# Engineering a nanobody against a GLPGLI family protein

The target was a GLPGLI family protein, or possibly one domain of it, from an uncultured Flavobacterium species. The modelled site centred on a β-strand and its neighbouring loops.

Target sequence: MKKHLIILFFSIYSFSQKSGEIFYHIKIENDTTIKNNSIKKILNSAVKGSDYLVFSLKFNDSISKFELLDFMEINESKDVEIALSWCNYINPIYMNSFLKKIFFFTENKYGMFKKNEFLVIKEYYNDWLIYNESKIINGFTCYKSEYTLKSINRKGKEVKRIVTAWFCPELPYSFGPNGYCGLPGLILELQDKNITYGVKKIEFKKNNIEIPESTKKIEFNEYENILKQRILNQKTKVEDKKQN

Starting nanobody (VHH): QVQLVESGGGLVQAGGSLRLSCAASGRTSNIVAMGWFRQAPGKEREIVGAIYYSSNAKYYADSVRGRVTISRDYAQNTVYLQMNSLKPEDTAVYYCAAETPRNAPPPGFWGNPDYWGQGTQVTVSS

This is the structural model for those sequences.
Amino acid sequence: MKKHLIILFFSIYSFSQKSGEIFYHIKIENDTTIKNNSIKKILNSAVKGSDYLVFSLKFNDSISKFELLDFMEINESKDVEIALSWCNYINPIYMNSFLKKIFFFTENKYGMFKKNEFLVIKEYYNDWLIYNESKIINGFTCYKSEYTLKSINRKGKEVKRIVTAWFCPELPYSFGPNGYCGLPGLILELQDKNITYGVKKIEFKKNNIEIPESTKKIEFNEYENILKQRILNQKTKVEDKKQN
Amino acid sequence: QVQLVESGGGLVQAGGSLRLSCAASGRTSNIVAMGWFRQAPGKEREIVGAIYYSSNAKYYADSVRGRVTISRDYAQNTVYLQMNSLKPEDTAVYYCAAETPRNAPPPGFWGNPDYWGQGTQVTVSS
Repeated sequence: MKKHLIILFFSIYSFSQKSGEIFYHIKIENDTTIKNNSIKKILNSAVKGSDYLVFSLKFNDSISKFELLDFMEINESKDVEIALSWCNYINPIYMNSFLKKIFFFTENKYGMFKKNEFLVIKEYYNDWLIYNESKIINGFTCYKSEYTLKSINRKGKEVKRIVTAWFCPELPYSFGPNGYCGLPGLILELQDKNITYGVKKIEFKKNNIEIPESTKKIEFNEYENILKQRILNQKTKVEDKKQN
Repeated sequence: QVQLVESGGGLVQAGGSLRLSCAASGRTSNIVAMGWFRQAPGKEREIVGAIYYSSNAKYYADSVRGRVTISRDYAQNTVYLQMNSLKPEDTAVYYCAAETPRNAPPPGFWGNPDYWGQGTQVTVSS
């Protein structure tokens, strides 16, 4: 008889610590379906740069902070910068599991925003699908889950992709790498396209984490609309200069 | 302390759809998950799917995956089971059930939700 998995919270009974830090490493793999030579070069750099990336997720019962660990070599490597862009890492990401909200500041990248111009607020991922598959990661039993991300391509058509995560109910904190969250346990492994986050190390210790304050808060949808408008305005200025 | 009332069962033709509802009342603040179970004649009761209250994460049994959806109305304390592309083998009594947390040593409650509804019959004709 197949196991009927009833997902239980009983694992929290053996865990007395309420805070800690997960260190993630990433792997960016080549994607042979990419035919554009310029994109291939960017991907090759991202693959190389990803070898140097280690991220920290500090957490307590209600709040986490995900950020890149800072090394001097990282600041001087173009491959690392391209790897960070490939995985869409801009700034530290804060998660509040009680409010079910994700927070990050805008950054002055590509000239579309000023540093800290807005504190962007995004909703928790709330439509994970849990499967009856399990495996051991770093000594913990983890369960497979999937999230369907929907987006609109340049032609206005909806496209979907699957993010796969392995979460640990024994660590009952709804956090994960790079803003992925919303499972009933810490995400110890996550794959999004050709990007895989894996646990390097877990430490249990006290943390002081606070969500940053700002008078200029915007919702993620508004952030995306502002970005689109500013990109369009940049294009118009370039076209006007060519005509003059 | 918690009462669960199912509704929405009935007779439907193969290929059809049906939506079951489970309304929870009483001391519902301790509920951490709601599940749908079914029992066909002569078979053991089996899980159909579950929804976790804090995360909204969902589980579906392999036999129904892709054909059912669980959703929740937070204001009404109600959980729904939408069933599509129904097959005669989906014929069963469907139960909703609620889980509450356990604080003690490893429990004997594996597969034993704390609260059950009385069930609603679903019959899928060929």

Every structure and binding outcome here came from prediction, and none from experiment. Residues are numbered sequentially along each chain, not by an antibody scheme, and all mutations were in the binder.

The starting design relied mainly on its second complementarity-determining region (CDR2). Binder Lys58 formed a salt bridge with target Asp127 and backbone-to-backbone hydrogen bonds with target Trp128 and Ile130. Binder Tyr52, Ala57 and Tyr59 gathered around that isoleucine, while framework residues Tyr60 and Arg65 rested against target Leu129 and Tyr131, respectively.

## 1. Tyr52→Leu/Ser55→Pro

The CDR2 mutations Tyr52→Leu/Ser55→Pro ranked far worse than the start, which remained the working design. Tyr52 had lain against target Ile130, and Ser55 had grazed the loops bearing target Tyr125 and Gly182. The mutant could not be placed reliably. Either the lost aromatic ring or proline's backbone constraint could have been responsible.

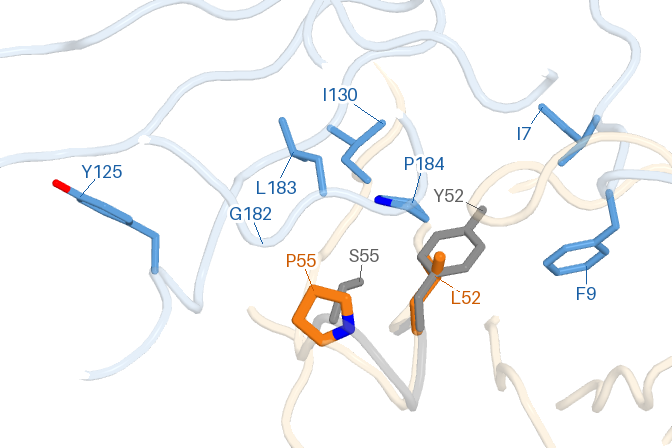
Tyr52→Leu/Ser55→Pro near target Tyr125, Ile130 and Pro184, with old side chains gray, new ones orange and target residues blue. The close-ups each come from a single predicted structure, whose polar contacts are dashed; the discussion ignores those that don't recur across predictions.

## 2. Tyr52→Lys

Alone, Tyr52→Lys made the nanobody far less likely to bind, by the model, and was discarded. No dependable complex emerged. The mutation replaced a ring with a flexible, charged chain, probably a poor partner for the hydrocarbon surface of target Ile130.

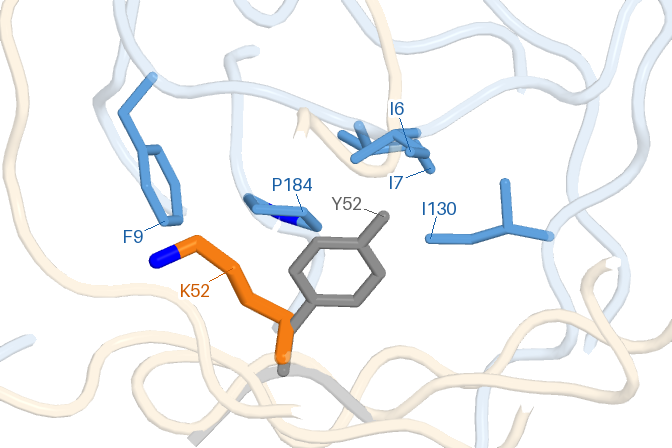
Tyr52→Lys laid onto the earlier pose, near target Ile130 and Pro184.

## 3. Ser55→Asn

Ser55→Asn ranked better and entered the working design. Where serine had only skimmed the surface, asparagine nestled against target Lys100, Asn126 and Gly182. It also hydrogen-bonded to the backbone of target Tyr125, and its own backbone paired with that of target Asp127. The longer, neutral amide apparently reached loops that serine could scarcely engage.

The pose shifted too. Binder Ser54 exchanged its hydrogen bond to target Lys100 for one to the Gly182 backbone and settled against target Pro184. Binder Asn56 lost its bond to the backbone of target Asn126.

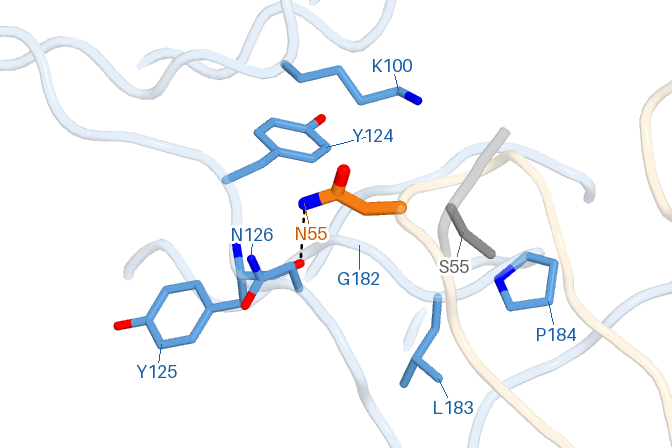
Ser55→Asn among target Lys100, Tyr125, Asn126 and Gly182.

## 4. Tyr52→Arg/Lys58→Trp

With Tyr52→Arg/Lys58→Trp, the design ranked far worse and was set aside. Tyr52 had been touching target Ile130 and Pro184, and Lys58 had paired with target Asp127, but the mutant's position was too uncertain to interpret. Arginine brought charge to a nonpolar contact, while tryptophan could not form a salt bridge. Either might explain the decline.

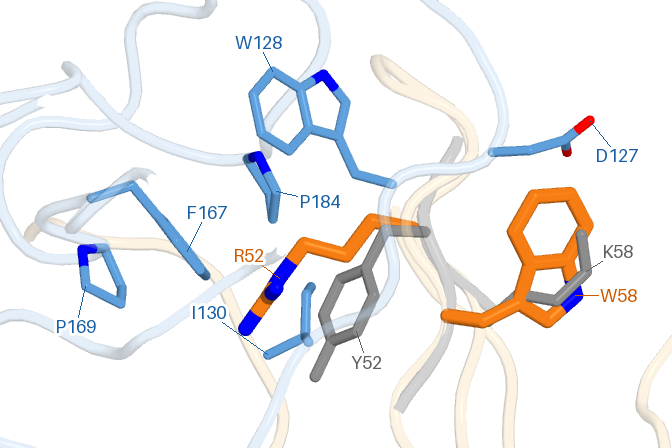
Tyr52→Arg/Lys58→Trp superimposed on the earlier pose, beside target Asp127, Trp128, Ile130 and Pro184.

## 5. Tyr53→His/Ala57→Pro

The model judged Tyr53→His/Ala57→Pro more likely to bind, and both CDR2 mutations were carried forward. Ala57 had contacted target Ile130, whereas proline also reached target Leu183 and Pro184. Tyr53 had brushed target Lys100, and histidine made no lasting contact.

Binder Ser54 returned from target Gly182 and Pro184 to Lys100, and binder Asn55 traded its hydrogen bond with target Tyr125 for one with Asn126. Proline plausibly filled a hydrophobic patch and stiffened the loop, although its effect was not separated from histidine's.

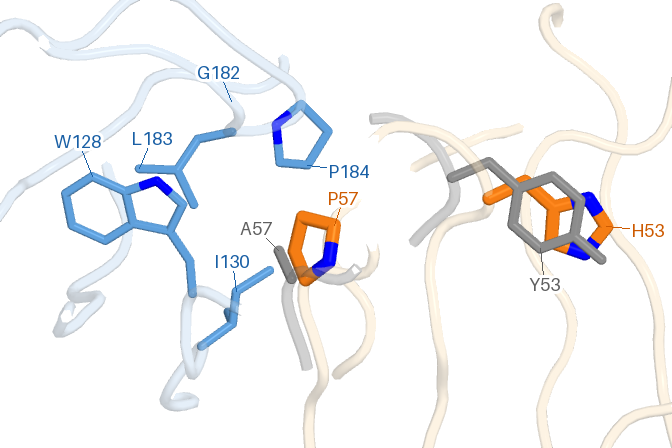
Tyr53→His/Ala57→Pro with target Trp128, Ile130, Leu183 and Pro184.

## 6. Arg102→Gly/Pro107→Phe/Phe109→Leu

In CDR3, Arg102→Gly/Pro107→Phe/Phe109→Leu left the ranking about the same and was not retained. Position 102 had no stable contact before or after. Phe107 lost proline's contact with target Ile130, while Leu109 sat against target Asn132 and Tyr143, which Phe109 had only grazed. Loss and gain may have cancelled out.

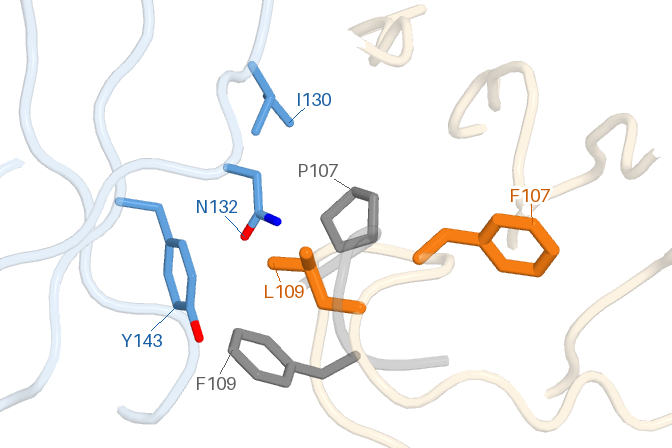
Pro107→Phe/Phe109→Leu near target Ile130, Asn132 and Tyr143.

## 7. Gly108→Asp

The CDR3 mutation Gly108→Asp ranked roughly level with the working design and was not adopted. The pose shifted, and a glancing contact with target Asn132 gave way to one with Tyr143. This peripheral position seemed to tolerate a charge without benefiting from it.

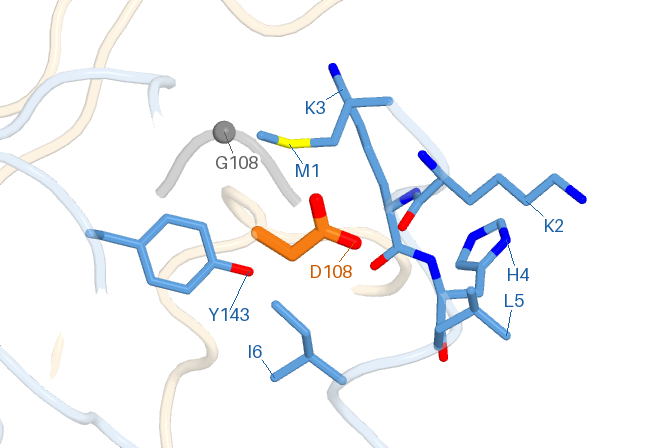
Gly108→Asp with target Tyr143 and Met1 through Ile6.

## 8. Pro57→Leu/Tyr59→Pro/Arg102→Trp

Predicted binding became far less likely with Pro57→Leu/Tyr59→Pro/Arg102→Trp, so the working design stood. Pro57 had covered target Ile130, Leu183 and Pro184, and Tyr59 had lain along target Ile130, Tyr131 and Asn132. Arg102 had lacked a steady partner.

The model found no convincing arrangement for the mutant. Proline at 59 may have both removed aromatic packing and distorted the backbone pairing of binder Lys58, but no mutation was tested separately.

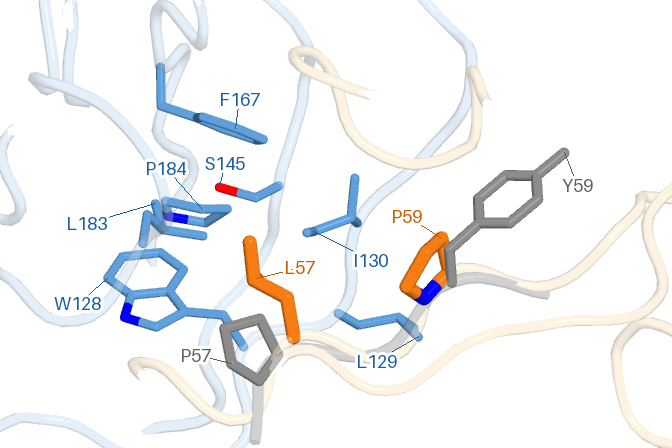
Pro57→Leu/Tyr59→Pro laid onto the earlier pose, near target Trp128, Ile130, Leu183 and Pro184.

## 9. Tyr52→Phe/Pro107→Phe/Gly108→Leu

Tyr52→Phe/Pro107→Phe/Gly108→Leu ranked better and became the working design. Phe52 preserved the packing against target Ile130 and Pro184, suggesting that tyrosine's hydroxyl was dispensable. Positions 107 and 108 gave up their contact with target Ile130 and light touch on Asn132, respectively.

Binder Ser54 again left target Lys100 for Pro184 and the Gly182 backbone. Binder Asn55 gained a hydrogen bond to the backbone of target Tyr124 and lost those to Asn126 and Asp127. The improvement could not be assigned to any one mutation.

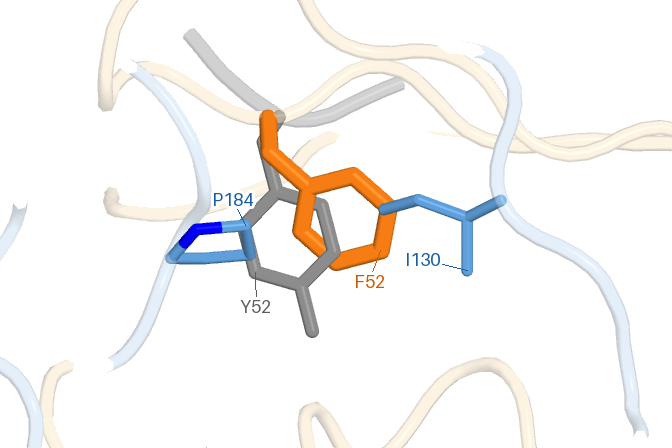
Tyr52→Phe beside target Ile130 and Pro184.

## 10. Asn55→Glu/Phe109→Glu/Trp110→Phe

Combining Asn55→Glu/Phe109→Glu/Trp110→Phe gave a far worse ranking, and none was kept. Asn55 had bonded to the backbones of target Tyr124 and Tyr125. Phe109 and Trp110 had leaned on target Tyr143, with Phe109 also meeting target Ile130.

No trustworthy pose remained. A charged glutamate side chain cannot donate hydrogen bonds as an amide does, and it suits nonpolar surfaces poorly, so either glutamate could have hurt. The smaller ring at 110 might also have contributed.

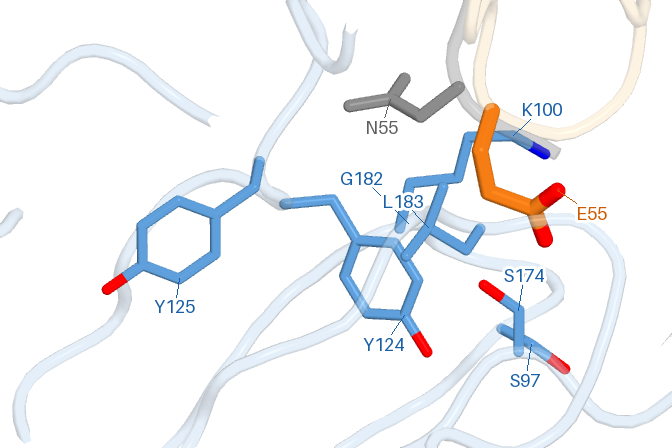
Asn55→Glu with target Lys100, Tyr124, Tyr125 and Gly182.

## 11. Ser54→Asp

By the model, Ser54→Asp was less likely to bind, and serine stayed. Aspartate formed a salt bridge with target Lys100 but surrendered serine's bond to the Gly182 backbone and its contact with Pro184. Binder Asn55 lost its bond to target Tyr124, and binder Pro57 swapped target Trp128 for Pro184. The new charge pair apparently did not repay these disturbances.

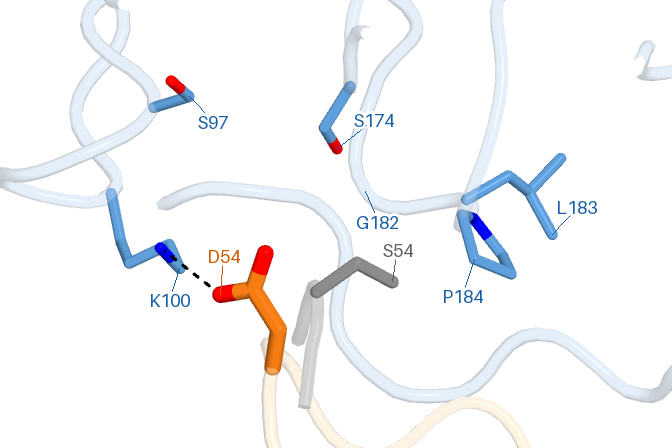
Ser54→Asp near target Lys100, Gly182 and Pro184.

## 12. Gly111→Ser

Gly111→Ser, in CDR3, made little difference to the ranking and was left out. Neither residue engaged the target consistently. Binder Leu108 gained a contact with target Tyr143, without evident benefit.

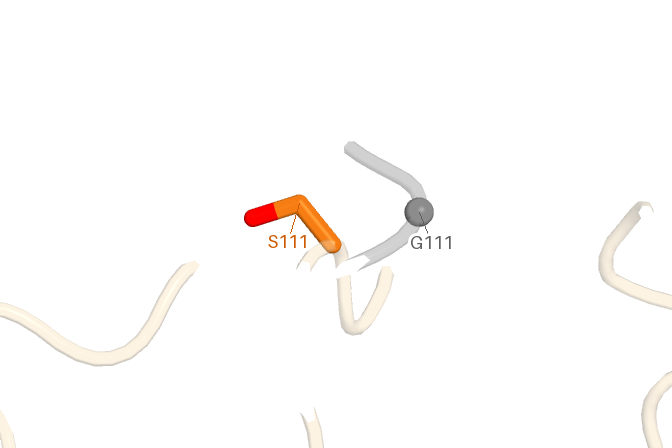
Gly111→Ser, with no target residue close enough to be drawn.

## 13. Ser54→His

The Ser54→His design ranked worse and was dropped. Histidine left target Gly182 and Pro184 to lie against Ser97, Lys100 and Tyr124, hydrogen-bonding to the Ser97 backbone. Binder Asn55 lost its contact with target Lys100 and its bond to Tyr124, while binder Pro57 again exchanged target Trp128 for Pro184. Like aspartate, the larger side chain seemed to gain contacts at its neighbour's expense.

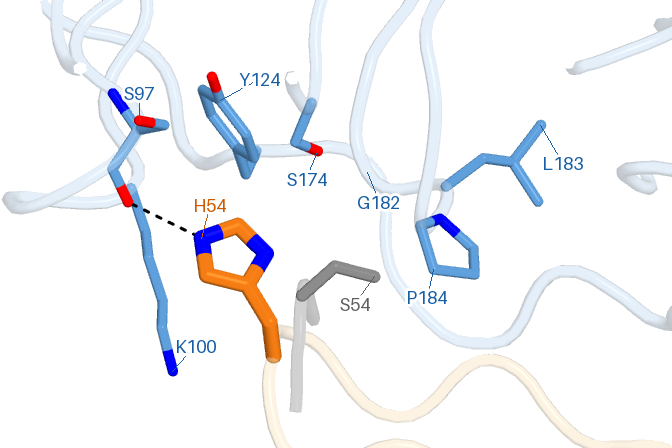
Ser54→His among target Ser97, Lys100, Tyr124 and Gly182.

## 14. Phe52→Asn/Arg102→His/Asn103→Met

Phe52→Asn/Arg102→His/Asn103→Met was predicted to be far less likely to bind and was rejected. Phe52 had covered target Ile130 and Pro184. In CDR3, Arg102 had made no persistent contact, and Asn103 had merely brushed target Phe10, Ser11 and Ser14. The mutant had no reliable placement. Losing the ring at 52 was a plausible cause, though it was not isolated.

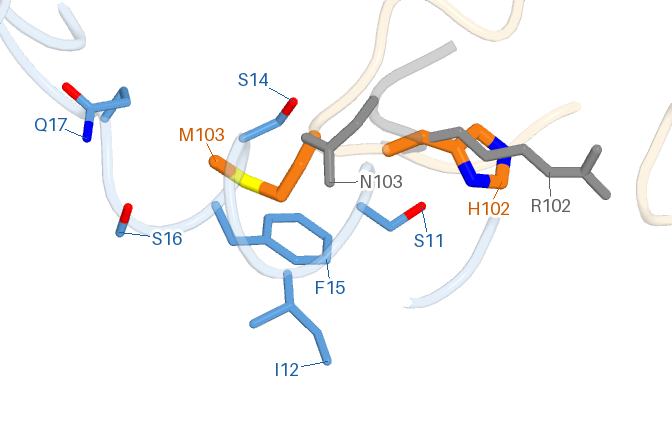
Arg102→His/Asn103→Met overlaid on the earlier pose, near target Ser11, Ser14 and Phe15.

## What the predictions favored

Design 9 was the best overall, carrying Tyr52→Phe/Tyr53→His/Ser55→Asn/Ala57→Pro/Pro107→Phe/Gly108→Leu. It ranked far better than the start, and its interface was predicted with moderate confidence.

Final sequence: QVQLVESGGGLVQAGGSLRLSCAASGRTSNIVAMGWFRQAPGKEREIVGAIFHSNNPKYYADSVRGRVTISRDYAQNTVYLQMNSLKPEDTAVYYCAAETPRNAPPFLFWGNPDYWGQGTQVTVSS

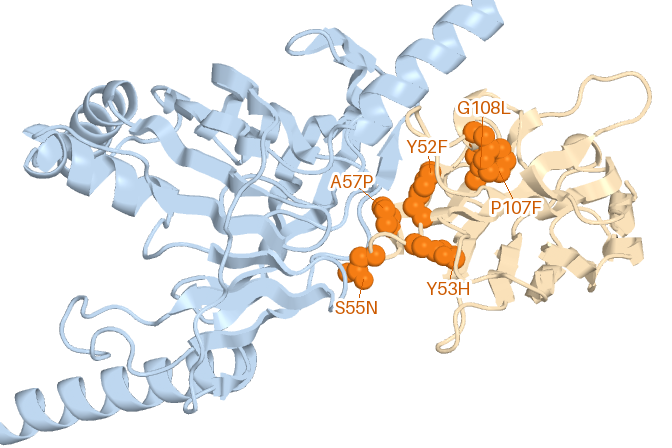
The final complex, with the target pale blue, the binder pale orange and side chains that differ from the start as orange spheres.

The predictions favored a CDR2 that surrounded target Ile130 with nonpolar rings: an aromatic at binder position 52, proline at 57 and tyrosine at 59. Between them, binder Lys58 paired with the target backbone and with Asp127. CDR3 added support, with Phe109 and Trp110 against target Tyr143 and Pro106 against target Pro169, although several changes in that loop had little effect.

Single mutations gave the clearest guidance, favoring a small serine at binder position 54 and a neutral, backbone-bonding asparagine at 55, and disfavoring lysine at 52. Combined mutations argued more tentatively against other nonaromatic residues at 52, loss of Lys58, proline at 59, and glutamate at 55 or 109.